A glutamate sits on a helix of small ribosomal subunit protein bS6 from Lentisphaerota, within reach of all three binding loops of a nanobody. That protein is our target, and the nanobody is our binder.

Target sequence: MKKYEAVFILDIRRTDDEGAAFCKEFSELIASLGGTLESTTPMGRRQFTYEIDKRKAGIYFDFVFELETAKVKDIKEKYKLDERILRNLIVIYDRPAATENAPVALNME

Starting binder sequence: EVQLVESGGGLVQPGRSLTLSCAASGFTISDNYVGWYRQAPGKQRELVAAIYSGGIKYADSVKGRFTISRDNAKNSIYLQMNSLRPEDTALYYCAAYEYRNYQVKWYWGQGTQVTVSS

In silico complex, binder last:
């Protein structure tokens, strides 16, 4: 298990729900691969400095998740031909302290 | 209130079959990820089978032997386990996974024991 960060840029013209269905599908894919989705950060609609696939803007999502390294290729393959996606990038996540002070009360029961 | 209740575990000989059932209440399974997980003593919990938006997923170790299914009318999921082996011995959990407003919520049953021995 390693922690990864993925950024996806969705095509505004092929996404009529602000990416809601995509985010649900991604979270379920991570679970189906035996991983754990830790966070989804909607970054909103953003303009590009340069066009991507003849688009000037996209809808950005940041995901942080744990997954077996051998399964990361399954994510790439799943979305390889998905026309909703303009770009994606998956990198190893090594930022240390994002939730180090999480409330202990979450585990009292 | 959400509850997942497993049943159908037991002691069986190698090569035999069992059917596990999981009844859900307080939660509608039809639109959500559902699955079976197992944990053997001294091992991490592992995915066995899942039904989700991308289809059905099986662990490599159970492909061709196990079949997951869902009955939306009964709000239940099942695991048909054929050709059972001693290494299938574990506590089997029903799990469901709800995703709303970019947040994940897991629901777990208490588990049903499957023991495969001669």

Every structure and outcome here comes from computation, and none has been measured. Residues are numbered sequentially along each chain rather than by an antibody scheme, and the target's glutamate is E28. Each trial alters the working design, the best so far, and is compared with it.

## Position 102

Briefly, what does Y102F do to binding? It impairs it, by prediction. The binder's Y102, in CDR3, rests against target C23, T40, P42 and F61, and without its hydroxyl the binder cannot be placed reliably. Phenylalanine keeps the ring, so those packing contacts do not explain the loss.

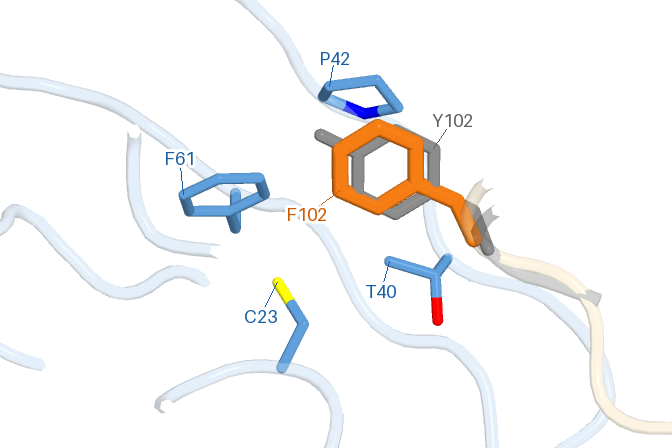
Y102F, with the old side chain in gray, the new in orange, and target C23, T40, P42 and F61 in blue. Here and below, any dashes link polar atoms that lie close in one sampled model; some don't hold up in repeat predictions, and the text doesn't count them.

## Positions 53 and 97

Do S53R and Y97W improve the fit to the target? No, predicted binding worsens sharply. The binder's S53, in CDR2, hydrogen-bonds to target E28, while its Y97, in CDR3, bonds to target S27 and lies against E28 and A31. Both replacements are bulkier and may fit the helix poorly, but no dependable structure emerges to show it.

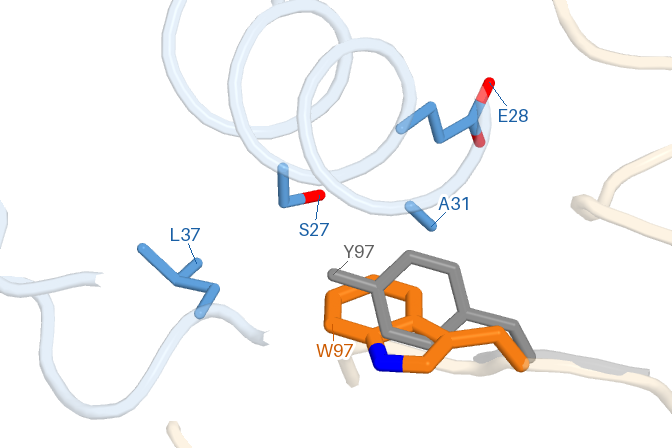
Y97W laid onto the earlier pose, near target S27, E28 and A31.

## Positions 31 and 33

What is the net effect of D31L with Y33E in CDR1? A large predicted loss. The binder's D31 bonds to target K24 through its backbone, and its Y33 covers target E28, A31 and S32. Trading that ring for a negative charge beside E28 is plausibly costly, though the two changes cannot be separated.

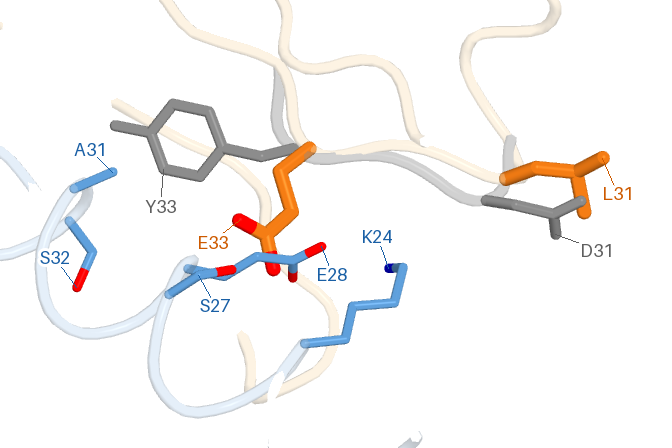
D31L and Y33E laid onto the earlier pose, near target K24, E28, A31 and S32.

## Position 33

And Y33F on its own? It improves modelled binding and enters the working design. The ring still covers target E28, A31 and S32, although its hydrogen bond to the A31 backbone goes, as does one from binder Y99 to target T40. Perhaps the hydroxyl's bond does not repay the cost of stripping away its water.

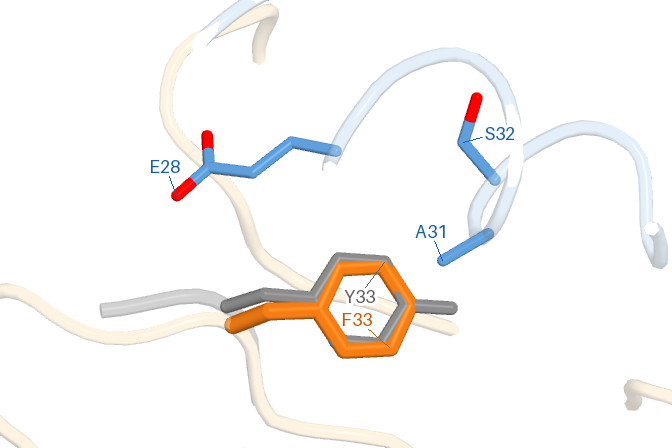
Y33F beside target E28, A31 and S32.

## Position 52

Does Y52L make the surfaces more complementary? No, computed binding is far worse. The binder's Y52, in CDR2, leans on target E28 and S32 and hydrogen-bonds to S32. The variant's placement is uncertain, but leucine probably cannot match the reach and flat face of the ring.

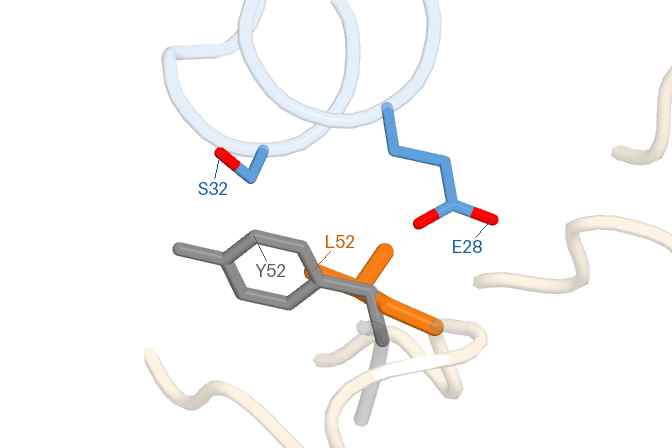
Y52L beside target E28 and S32.

## Back to 53 and 97

Where do S53T and Y97K leave binding? Much weaker, the prediction says, with no trustworthy arrangement of the complex. Threonine adds a branch where serine bonds to target E28. Lysine removes a ring lying on E28, along with hydrogen bonds to target S27 and the helix backbone. Either change could be responsible.

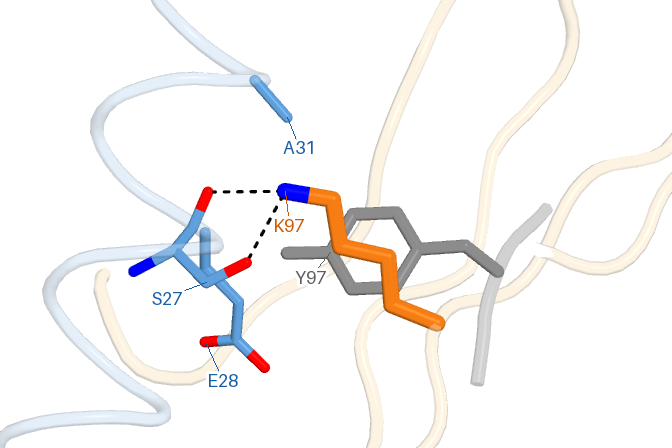
Y97K beside target S27, E28 and A31.

## Positions 52 and 99

What about Y52K with Y99W? They badly impair predicted binding and leave the binder's position unresolved. Lysine takes a ring away from target E28 and S32, while tryptophan enlarges the CDR3 ring that meets target C23, K24 and S27. Lost packing and crowding may both contribute.

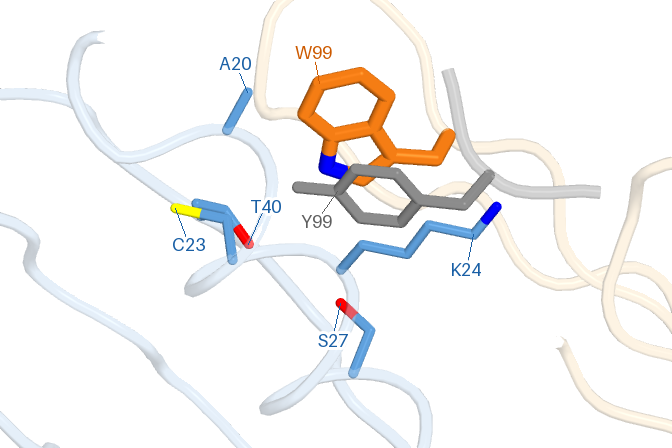
Y99W beside target C23, K24 and S27.

## Position 53

Does S53D suit the target better? No, binding is expected to worsen. Serine can donate a hydrogen bond to target E28, whereas aspartate brings a like charge to it. Repulsion is a reasonable inference, although there is no reliable structure to inspect.

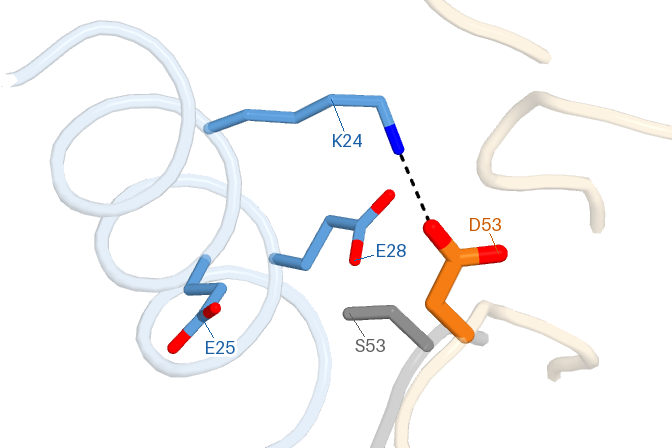
S53D beside target K24, E25 and E28.

## Positions 53 and 99

What is the net result of combining S53D and Y99W? A large computed loss, again without a settled structure. S53D alone costs less, which suggests that tryptophan adds its own penalty, perhaps by being too wide for the surface at target C23, K24 and S27.

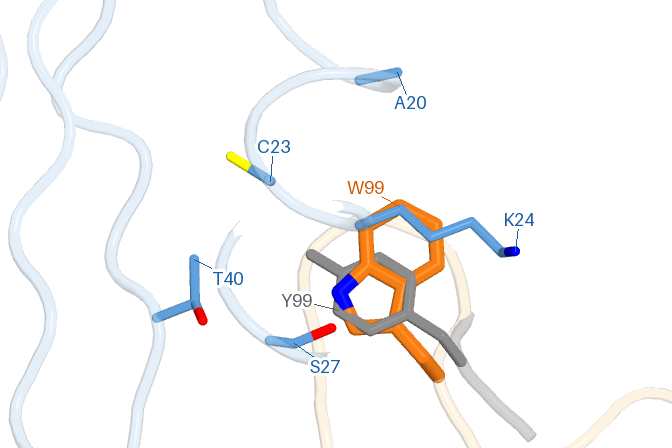
Y99W among target A20, C23, K24, S27 and T40.

## Positions 97 and 100

Briefly, how do Y97F and R100E affect binding? They improve it in the model, and both are carried forward. The binder's F97 gives up tyrosine's hydrogen bonds and sits against target S27 and E28. Its CDR3 neighbour at 100 makes no lasting contact before or after. Elsewhere, binder framework residue L47 reaches target G34, and binder Y102 gains a hydrogen bond to the backbone of target E18. The credit belongs to the pair.

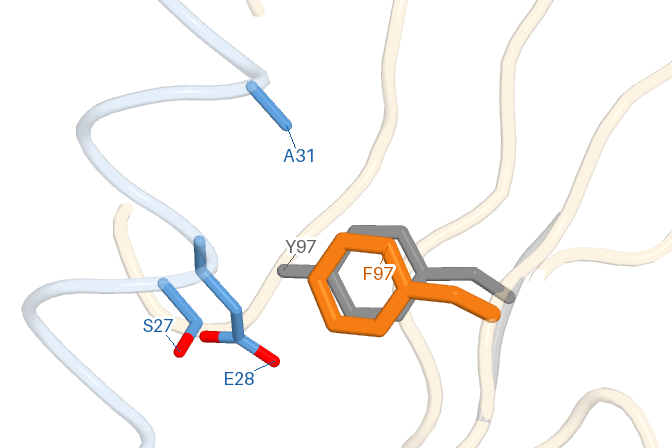
Y97F beside target S27, E28 and A31.

## Positions 33 and 99

Do F33L and Y99F improve complementarity? No, predicted binding worsens. Leucine keeps target E28 but loses A31 and S32, and phenylalanine at 99 keeps target C23 and K24 but loses S27. Thinner coverage of the helix is a likely reason.

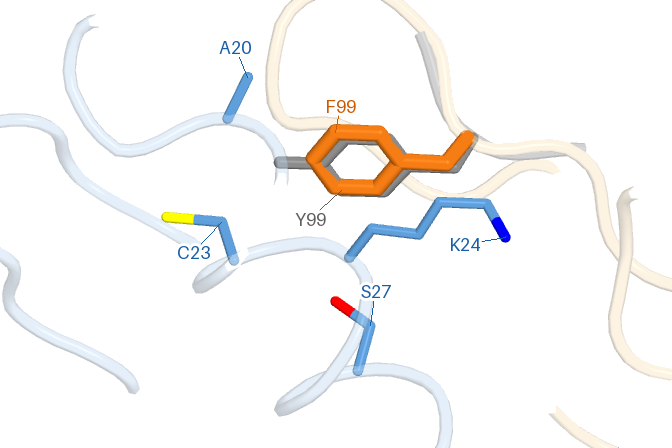
Y99F beside target C23, K24 and S27.

## Positions 97 and 102

On balance, what do F97Y and Y102A bring? A steep fall in modelled binding, with no credible placement. One change restores the earlier tyrosine against target S27 and E28. The other removes the side chain that touches target A20, C23, P42 and F61 and bonds to E18. That removal looks costly, but this trial does not isolate it.

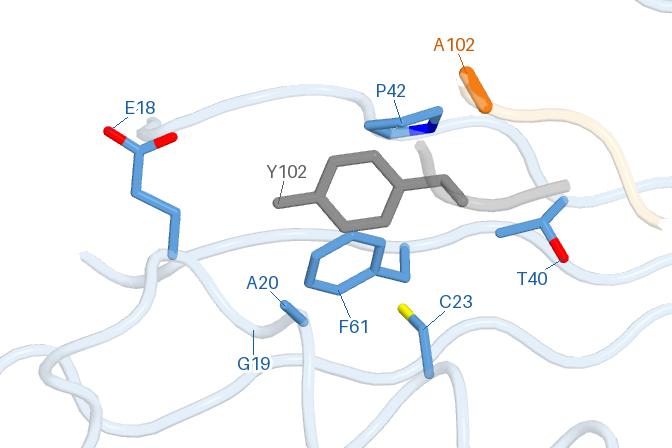
Y102A laid onto the earlier pose, near target E18, A20, C23, P42 and F61.

## Back to 33

And F33M? It has essentially no predicted effect, so the working design keeps F33. Methionine reaches the same target E28, A31 and S32, suggesting that coverage matters more here than aromaticity.

The binder does shift. Its Y99 and V104 now touch target L37, and Y99 bonds to target T40. In exchange, its L47 leaves target G34, and its Y52 and Y102 lose their bonds to target S32 and E18. The gains and losses appear to cancel.

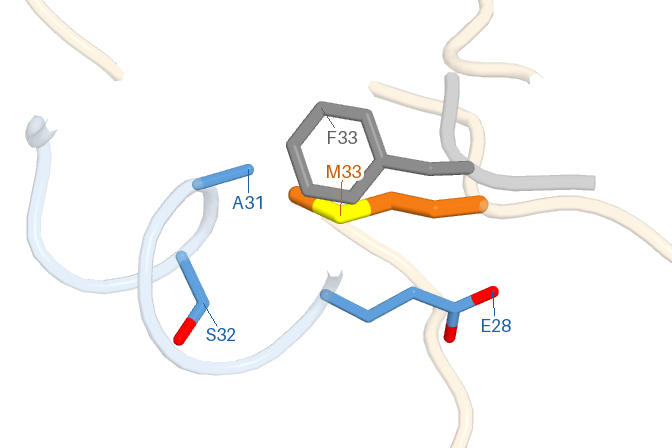
F33M beside target E28, A31 and S32.

## Positions 52 and 102

Do Y52F and Y102R make a better match? No, computed binding drops heavily, and the complex is poorly defined. Phenylalanine cannot hydrogen-bond to target S32, and arginine replaces a ring with a charge against the largely nonpolar target A20, C23, P42 and F61. Both could play a part.

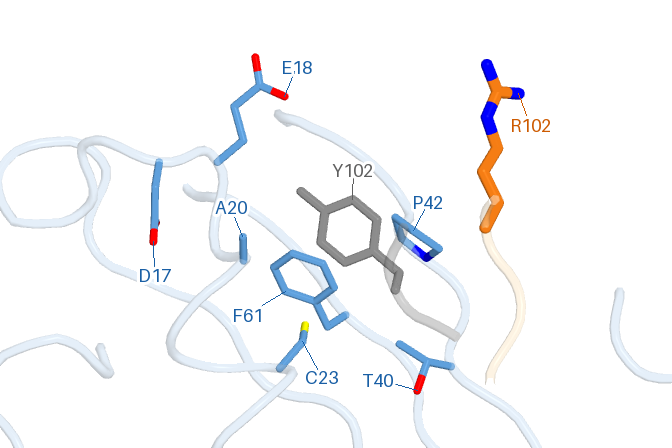
Y102R laid onto the earlier pose, near target E18, A20, C23, P42 and F61.

## Back to 53 and 99

What is the net effect of S53Y with Y99F? A predicted gain, and both join the working design. The binder's Y53 loses serine's side-chain bond to target E28, keeps the backbone bond, and spreads across target E25, E28 and K78. Charged side chains have hydrocarbon stems on which a ring can lie.

Meanwhile, binder F99 holds target C23 and K24 but releases S27, and binder Y52 gains target L29 while losing its bond to S32. Broader packing may explain the gain, though neither change is tested alone.

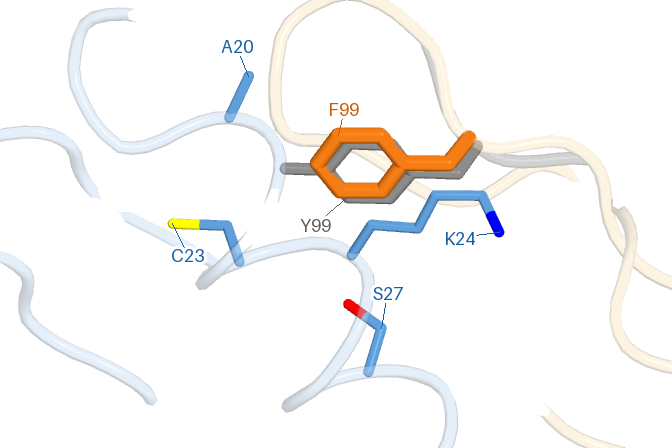
Y99F among target A20, C23, K24 and S27.

## Back to 53

In short, what does Y53K do? It severely impairs expected binding. Lysine might seem suited to target E25 and E28, but it gives up the ring's broad surface and could be repelled by target K78. With the binder's placement in doubt, both reasons remain inferences.

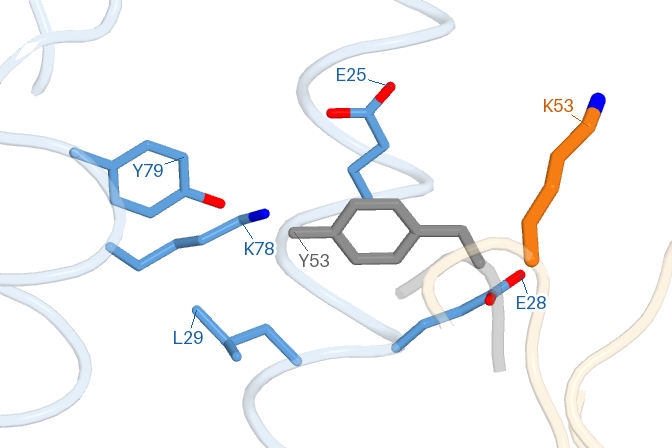
Y53K laid onto the earlier pose, near target E25, E28 and K78.

## Positions 32 and 103

Do N32H and Q103L improve the interface? No, predicted binding is much worse, and no clear structure results. The binder's N32, in CDR1, only grazes target E28, while its Q103, in CDR3, hydrogen-bonds to the backbone of target T40. Leucine's side chain cannot make that bond, and histidine might disturb its loop.

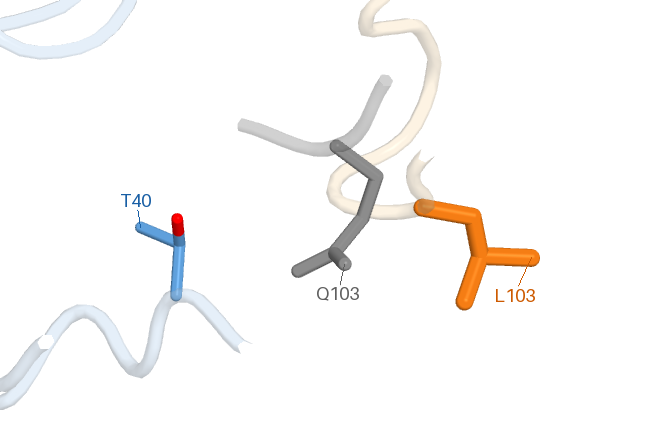
Q103L laid onto the earlier pose, near target T40.

## What the target wants

The best design overall carries Y33F, S53Y, Y97F, Y99F and R100E. It is predicted to bind far better than the start, with a confidently modelled interface.

Final binder sequence: EVQLVESGGGLVQPGRSLTLSCAASGFTISDNFVGWYRQAPGKQRELVAAIYYGGIKYADSVKGRFTISRDNAKNSIYLQMNSLRPEDTALYYCAAFEFENYQVKWYWGQGTQVTVSS

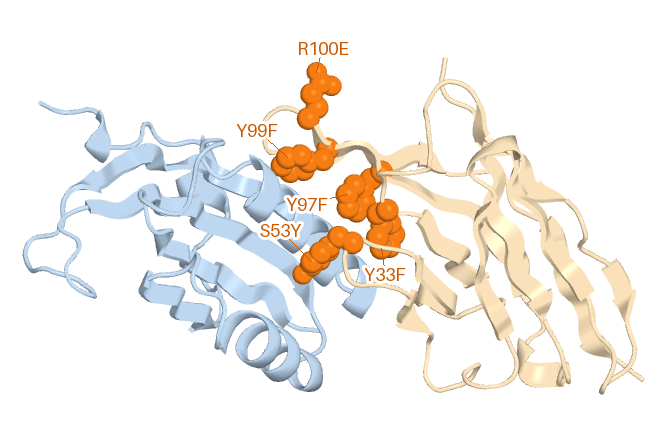
The final complex, with the target pale blue, the binder pale orange, and side chains that differ from the start as orange spheres.

The predictions favor a binder that lays broad, uncharged side chains along the target helix from C23 to S32. Binder F33, Y52, Y53 and F97 surround target E28, while binder F99 covers target C23 and K24. Position 33 does better without a hydroxyl and accepts methionine, whereas the choices at 53, 97 and 99 rest on paired changes. The binder's D31 backbone, L47, K57 and W106 supply supporting contacts.

Beside the helix, the predictions favor tyrosine at binder 102, hydroxyl included, against target A20, C23, P42 and F61. More tentatively, they favor glutamine at 103 for its bond to target T40. They argue against leucine at 52, aspartate or lysine at 53, and probably tryptophan at 99. Although the site carries charges, every variant that swaps an interface ring for a charged side chain is predicted to bind far worse.